# Designing a minibinder for the C2 domain of phospholipase C delta-3

A tyrosine on one of the target's strands meets the starting binder's strand and both of its helices. It belongs to the C2 domain of human 1-phosphatidylinositol 4,5-bisphosphate phosphodiesterase delta-3.

Target sequence: RQPDSTFDPEYPGPPRTTLSIQVLTAQQLPKLNAEKPHSIVDPLVRIEIHGVPADCARQETDYVLNNGFNPRWGQTLQFQLRAPELALVRFVVEDYDATSPNDFVGQFTLPLSSLKQGYRHIHLLS

Starting binder, 63 residues: QSPYLFPLPDGGSPASIMFAFYRDENPEERRAALYANAKDLPPEQRAEALEAAREDGIDLDDL

Here is the predicted structure of the unmutated complex.
Amino acid sequence: RQPDSTFDPEYPGPPRTTLSIQVLTAQQLPKLNAEKPHSIVDPLVRIEIHGVPADCARQETDYVLNNGFNPRWGQTLQFQLRAPELALVRFVVEDYDATSPNDFVGQFTLPLSSLKQGYRHIHLLS
Amino acid sequence: QSPYLFPLPDGGSPASIMFAFYRDENPEERRAALYANAKDLPPEQRAEALEAAREDGIDLDDL
Repeated sequence: RQPDSTFDPEYPGPPRTTLSIQVLTAQQLPKLNAEKPHSIVDPLVRIEIHGVPADCARQETDYVLNNGFNPRWGQTLQFQLRAPELALVRFVVEDYDATSPNDFVGQFTLPLSSLKQGYRHIHLLS
Repeated sequence: QSPYLFPLPDGGSPASIMFAFYRDENPEERRAALYANAKDLPPEQRAEALEAAREDGIDLDDL
């Protein structure tokens, strides 16, 4: 018999793809803190790769102070993937807090295979 | 078609993120793709993309 033909997620082979994601801006982030209705978020964006174990990763931007309407980051995050065809990309926006855990603002998840190259605009889900 | 905007999904909020996405084996190909893609954006989004490109060290005004 030939060697096992089944894919093994622990041995996916060498990195085949570099993802570069430049997080540009967001628009109209909701206020999620009912106890502080006049507070303004300090948003950051976390990008998570979910796939074979060696590809799982997360990176995040710096936060932007006090701007929920049109924050701008301009940061590029890079990921090396061994099995890009199996990867999901999750965008998460959080409200930064120096003294307590960040609050969740919104997210969107899609297969990497569904992302076309270029400038993209996605809507967040709660 | 306009690949740079997605329709607001049912049940989604108006909140959104704009980003630039590239997958490549070669950084020069990534910069070339950003370069070519940005010129095809609608005017308001083109201005945002040009500013982002300048922040990334890419000068798209040479087109």

All structures and outcomes here are computed, and none has been tested at the bench. Each mutant is made from, and compared with, the working design, meaning the best binder so far.

## Mutant 1

In the binder's strand, Met18 touches target Leu24 and Tyr119, while Phe19 lies against target Ile21, Phe91, Leu115, Arg120 and Ile122. What follows from changing methionine 18 to leucine and phenylalanine 19 to tyrosine?

Result: The pair is expected to hurt and is dropped. No reliable complex is predicted. A hydroxyl may suit these largely nonpolar surroundings poorly, but either substitution could be responsible.

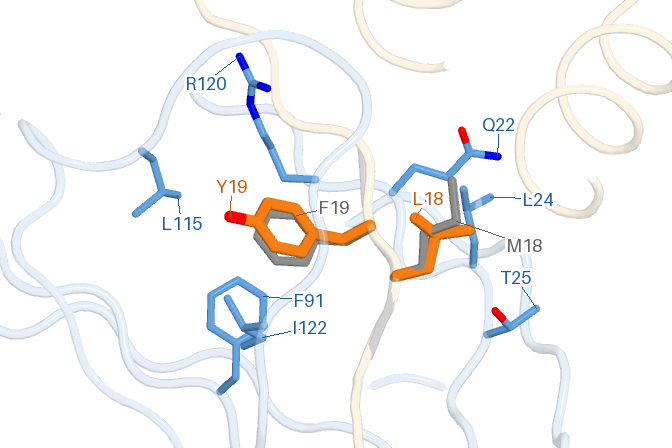
Methionine 18 to leucine and phenylalanine 19 to tyrosine, with old side chains gray, new ones orange, and target residues including Leu24 and Phe91 blue. Each close-up shows one of several predicted models, with close polar atoms joined by dashes; only those that persist from model to model count as bonds in the text.

## Mutant 2

Binder Arg23 touches target Thr17 and Leu112, hydrogen-bonding to the latter's backbone, and Phe19 occupies its nonpolar patch. How does changing phenylalanine 19 to glutamine and arginine 23 to tyrosine fare?

Result: This is expected to hurt, so the working design stands. The binder's placement becomes uncertain, perhaps because a polar amide replaces a hydrophobic ring, though the tyrosine's share is unknown.

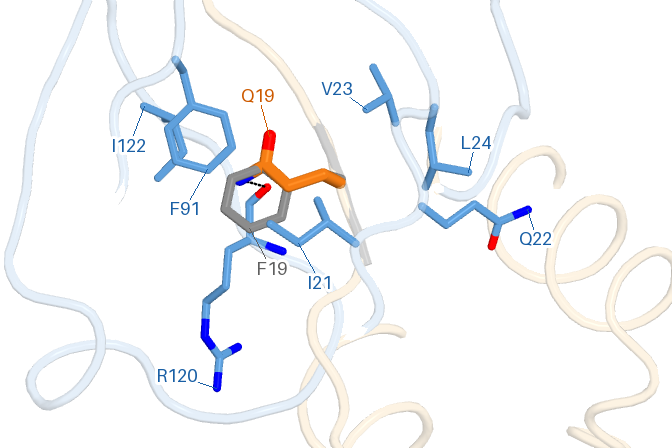
Phenylalanine 19 to glutamine, with target Ile21, Phe91 and Ile122.

## Mutant 3

Binder Ala15, in the loop before the strand, rests against target Leu29 and Leu124. What does alanine 15 to leucine do?

Result: Leucine is expected to hurt, and alanine stays. No dependable bound arrangement emerges. A branched side chain may fit awkwardly here.

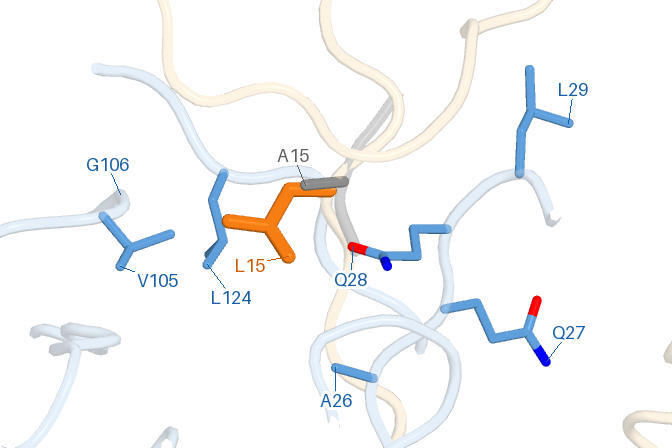
Alanine 15 to leucine, with target Gln28, Leu29 and Leu124.

## Mutant 4

Glu55, on the binder's second helix, only grazes target Gly74. What about glutamate 55 to threonine?

Result: Little difference is expected, and the substitution is not kept. Threonine makes no lasting target contact, suggesting a peripheral position, although contacts shift elsewhere.

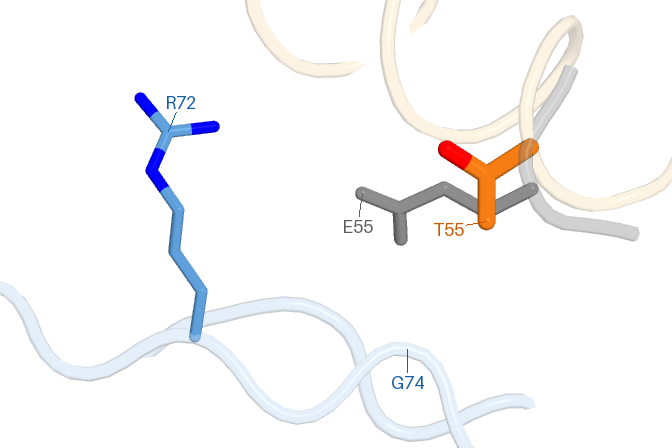
Glutamate 55 to threonine, with target Arg72 and Gly74.

## Mutant 5

Binder Ile17 pairs its backbone with target Ile122 and sets its side chain against target Val93 and Leu124. What is the effect of isoleucine 17 to alanine?

Result: It is expected to hurt, so isoleucine remains. The binder can no longer be placed reliably, probably because a methyl group cannot fill the hydrophobic space that isoleucine occupies.

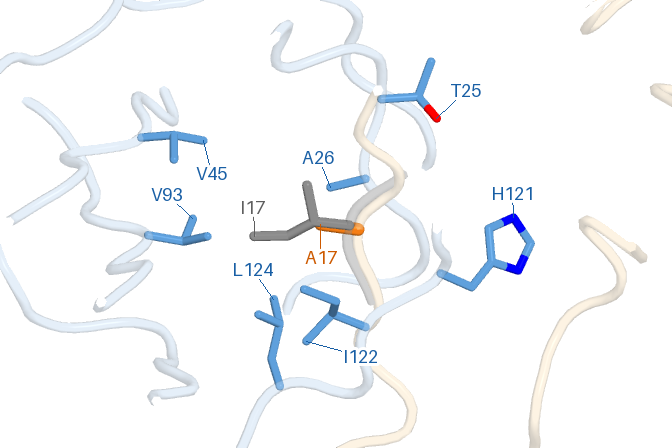
Isoleucine 17 to alanine, with target Val93, Ile122 and Leu124.

## Mutant 6

Pro3, in the binder's opening loop, brushes target Tyr119 and Arg120, while Phe19 meets the patch around target Phe91. What happens on changing proline 3 to valine and phenylalanine 19 to leucine?

Result: Expected to hurt, this mutant is set aside. It yields no trustworthy complex. Hydrophobicity alone may be insufficient at position 19, although losing the proline could also matter.

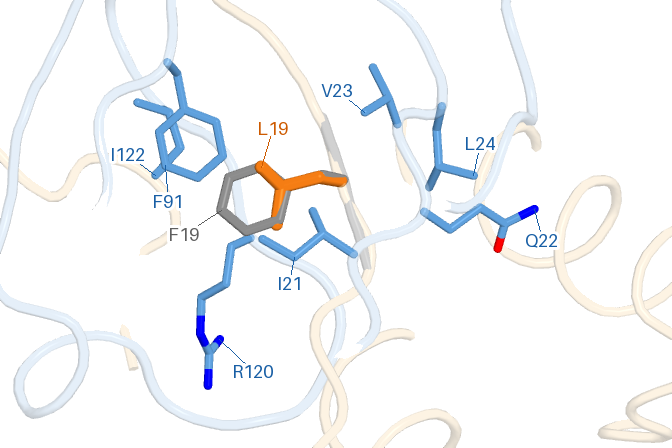
Phenylalanine 19 to leucine, with target Ile21, Phe91 and Ile122.

## Mutant 7

Binder Ala15 touches target Leu29 and Leu124. Asn37, on the binder's first helix, touches target Gly118 and hydrogen-bonds to the Tyr119 backbone. What comes of alanine 15 to arginine with asparagine 37 to aspartate?

Result: The pair is expected to be roughly neutral and is not carried forward. Arg15 touches target Pro30 and makes backbone bonds with Gln27, Gln28 and Leu124, so a long side chain can fit. Asp37 forms a salt bridge with target Arg120. The effects may be small or may cancel.

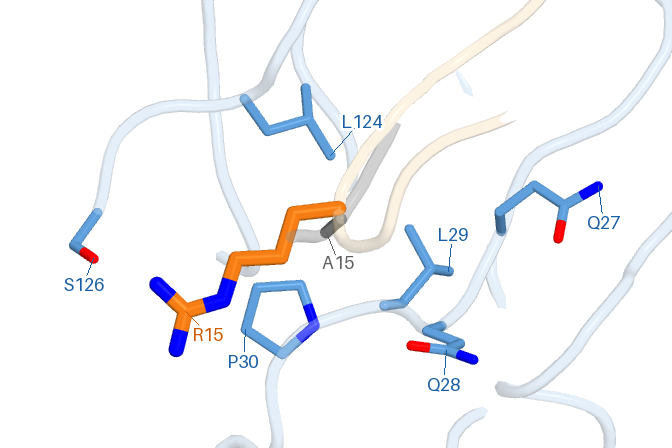
Alanine 15 to arginine, with target Gln27, Gln28, Pro30 and Leu124.

## Mutant 8

Binder Met18 lies against target Leu24 and Tyr119, while Glu48, on the second helix, skims target Thr25, Gln27 and Arg72. How do methionine 18 to phenylalanine and glutamate 48 to isoleucine fare?

Result: Together they are expected to help, and both enter the working design. Phe18 keeps methionine's contacts and adds target His121, while Ile48 settles against target Thr25. A broad ring plausibly covers this surface better, but the credit cannot be divided.

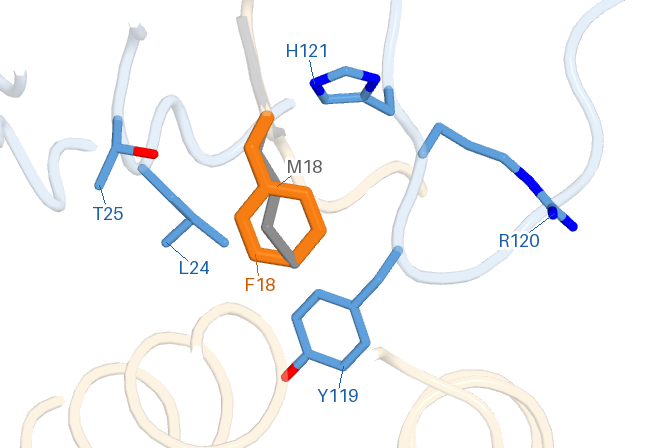
Methionine 18 to phenylalanine, with target Leu24, Tyr119 and His121.

## Mutant 9

Binder Phe18 spans target Leu24, Tyr119 and His121, and Asp24, just past the binder's strand, now hardly reaches target Thr18. What follows from phenylalanine 18 to glycine and aspartate 24 to phenylalanine?

Result: This is expected to hurt greatly and is discarded. Gly18 retains only backbone bonds, while Phe24 meets target Thr18 and Ser20. Lost packing and glycine's flexibility within a strand probably outweigh that gain.

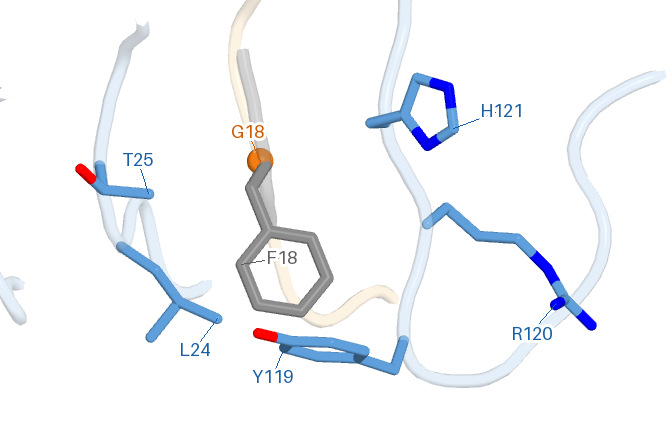
Phenylalanine 18 to glycine, with target Leu24, Tyr119 and His121.

## Mutant 10

Binder Ile17 sits among target Val45, Phe91, Val93, Ile122 and Leu124. Ala53, on the binder's second helix, grazes target Tyr119. What about isoleucine 17 to arginine with alanine 53 to glutamine?

Result: The pair is expected to hurt severely, and neither is kept. No convincing bound structure appears. Placing a charge among hydrophobic side chains is the likelier cause, though glutamine may contribute.

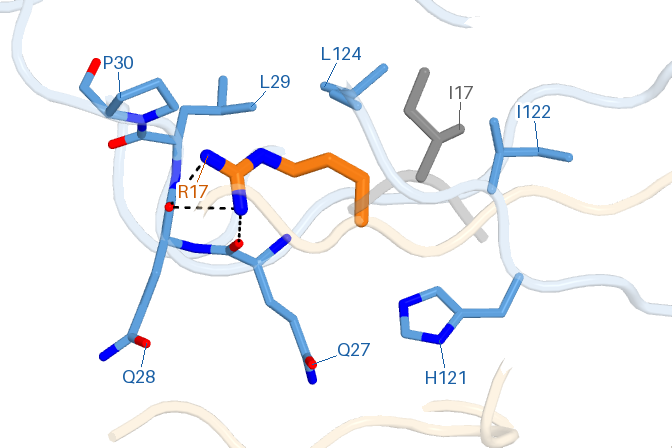
Isoleucine 17 to arginine, with target Leu29, Ile122 and Leu124.

## Mutant 11

Binder loop residue Pro14 lightly touches target Gln27, Gln28 and His123, while Arg23 lies against target Thr17. What is the effect of proline 14 to glutamate and arginine 23 to tryptophan?

Result: This mutant is expected to help and becomes the working design. Glu14 hydrogen-bonds to target His123. Trp23 reaches target Thr17, Leu19, Leu81, Pro84, Leu112 and Gln117. Its large ring appears to suit this mostly nonpolar pocket, though both substitutions may contribute.

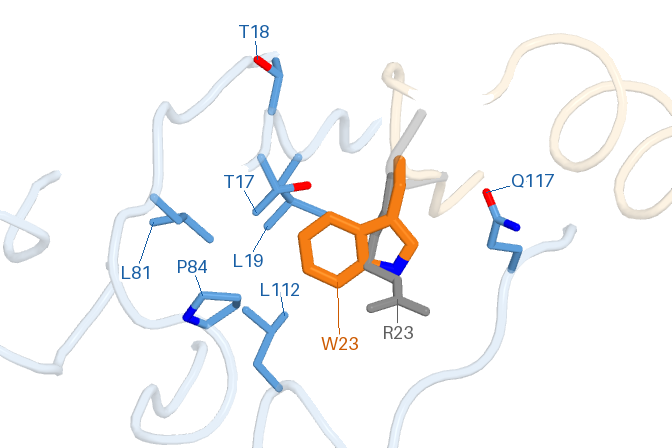
Arginine 23 to tryptophan, with target Leu19, Leu81, Pro84 and Leu112.

## Mutant 12

Binder loop residue Gly11 has no stable target contact, whereas Phe19 touches target Ile21, Phe91, Arg120, His121 and Ile122. What do glycine 11 to leucine and phenylalanine 19 to glutamine do?

Result: They are expected to hurt greatly and are dropped. The binding arrangement is unresolved, as in mutant 2, which casts suspicion on the glutamine they share.

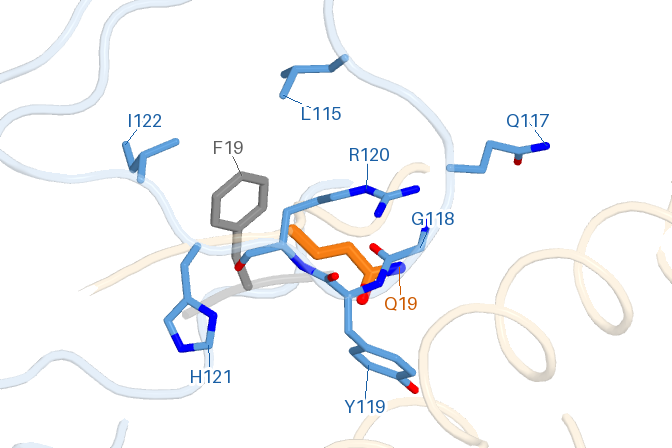
Phenylalanine 19 to glutamine, overlaid on the earlier design's pose, with target Leu115, Arg120 and Ile122.

## Mutant 13

Ala20, in the binder's strand, touches target Tyr119, and binder Ile48 now meets target Leu24, Thr25 and Arg72. How does alanine 20 to isoleucine with isoleucine 48 to glutamine turn out?

Result: The combination is expected to hurt badly, so the working design stands. Ile20 adds contact with target Leu24, and Gln48 hydrogen-bonds to target Tyr119. However, binder Phe18 loses target Leu24, and binder Ile17 and Trp23 also shed contacts. Extra bulk at position 20 may disturb packing along the strand.

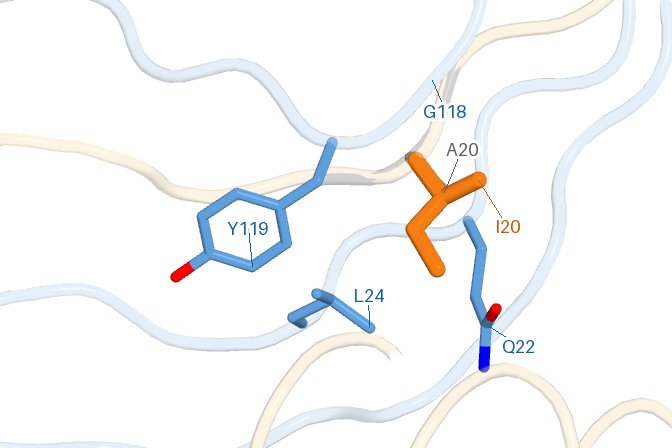
Alanine 20 to isoleucine, with target Gln22, Leu24 and Tyr119.

## Mutant 14

Binder loop residue Phe6 now has no persistent target contact, while strand residue Tyr22 rests on target Ser20 and Gln117. What comes of phenylalanine 6 to aspartate and tyrosine 22 to asparagine?

Result: These are expected to hurt and are not retained. Asp6 only brushes target His121 and His123. Asn22 hydrogen-bonds to target Gln117 but lacks the ring's packing, and binder Asp24 loses its bonds to target Ser20 and Gln78. Tyrosine may steady this end of the strand.

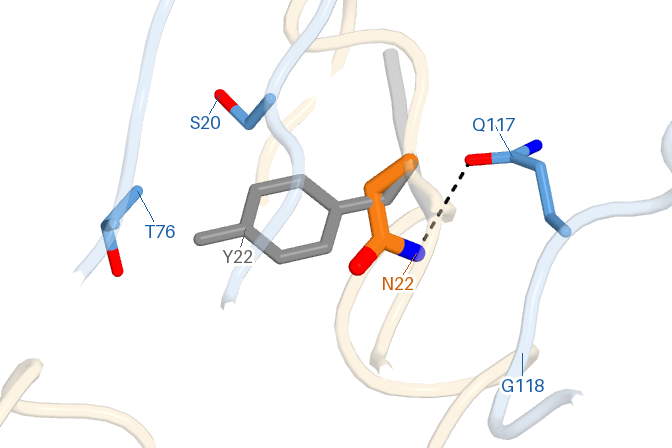
Tyrosine 22 to asparagine, with target Ser20 and Gln117.

## Mutant 15

Binder Asn37 touches target Gly118 and Tyr119, hydrogen-bonding to the latter's backbone. What does asparagine 37 to aspartate do alone?

Result: Aspartate is expected to help and joins the working design. It preserves that hydrogen bond and adds a salt bridge to target Arg120, the likely source of the gain. In mutant 7, binder Arg15 or the different background may have masked the benefit.

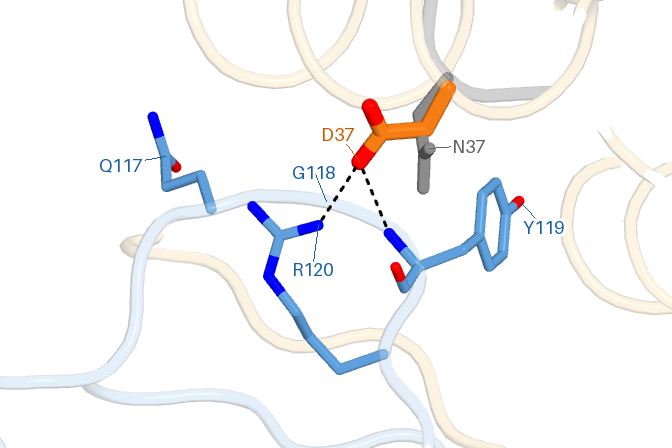
Asparagine 37 to aspartate, with target Tyr119 and Arg120.

## Mutant 16

Binder Phe18 covers target Leu24, Thr25, Tyr119 and His121, while Trp23 occupies the pocket around target Leu81. What follows from phenylalanine 18 to leucine and tryptophan 23 to methionine?

Result: The pair is expected to hurt, so both rings stay. Leu18 no longer reaches target Tyr119, and Met23 loses target Leu81, Pro84 and Gln117. The smaller side chains probably leave these surfaces less well covered.

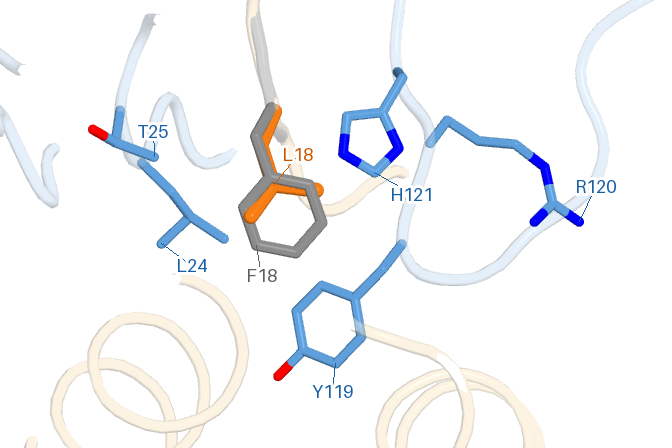
Phenylalanine 18 to leucine, with target Leu24, Tyr119 and His121.

## What the target wants

The best design overall is mutant 15, predicted to be far better than the start. It carries proline 14 to glutamate, methionine 18 to phenylalanine, arginine 23 to tryptophan, asparagine 37 to aspartate and glutamate 48 to isoleucine.

Final sequence: QSPYLFPLPDGGSEASIFFAFYWDENPEERRAALYADAKDLPPEQRAIALEAAREDGIDLDDL

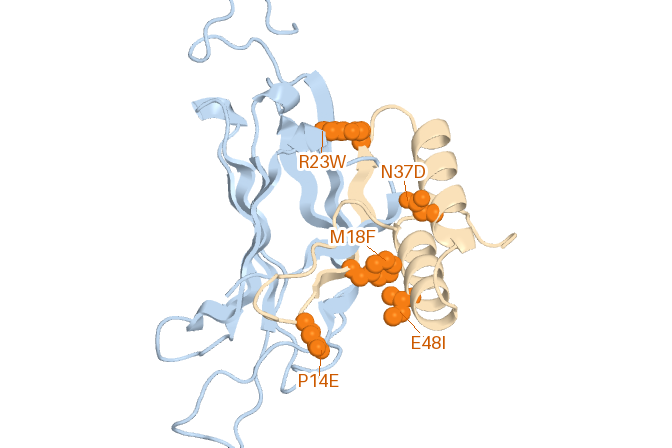
The final complex, with the target pale blue, the binder pale orange and side chains that differ from the start as orange spheres.

The predictions favor a binder strand that pairs its backbone with target strands on both sides and supplies well-fitted hydrophobic side chains. On the binder, that means isoleucine at 17, phenylalanine at 18 and 19, a small alanine at 20, tyrosine at 22 and tryptophan at 23. Of these, only position 17 is tested alone, so the other preferences are inferred from paired substitutions. Binder Phe21 also packs extensively but is never varied.

Beyond the strand, the predictions favor helices that gather around target Tyr119, with aspartate at binder position 37 facing target Arg120. Binder Glu14 and Ile48 have no separately established benefit. The changes to avoid, by these predictions, are leucine at 15, a small or charged residue at 17, added bulk at 20, smaller side chains in place of the strand's rings, and tyrosine, glutamine or leucine at 19.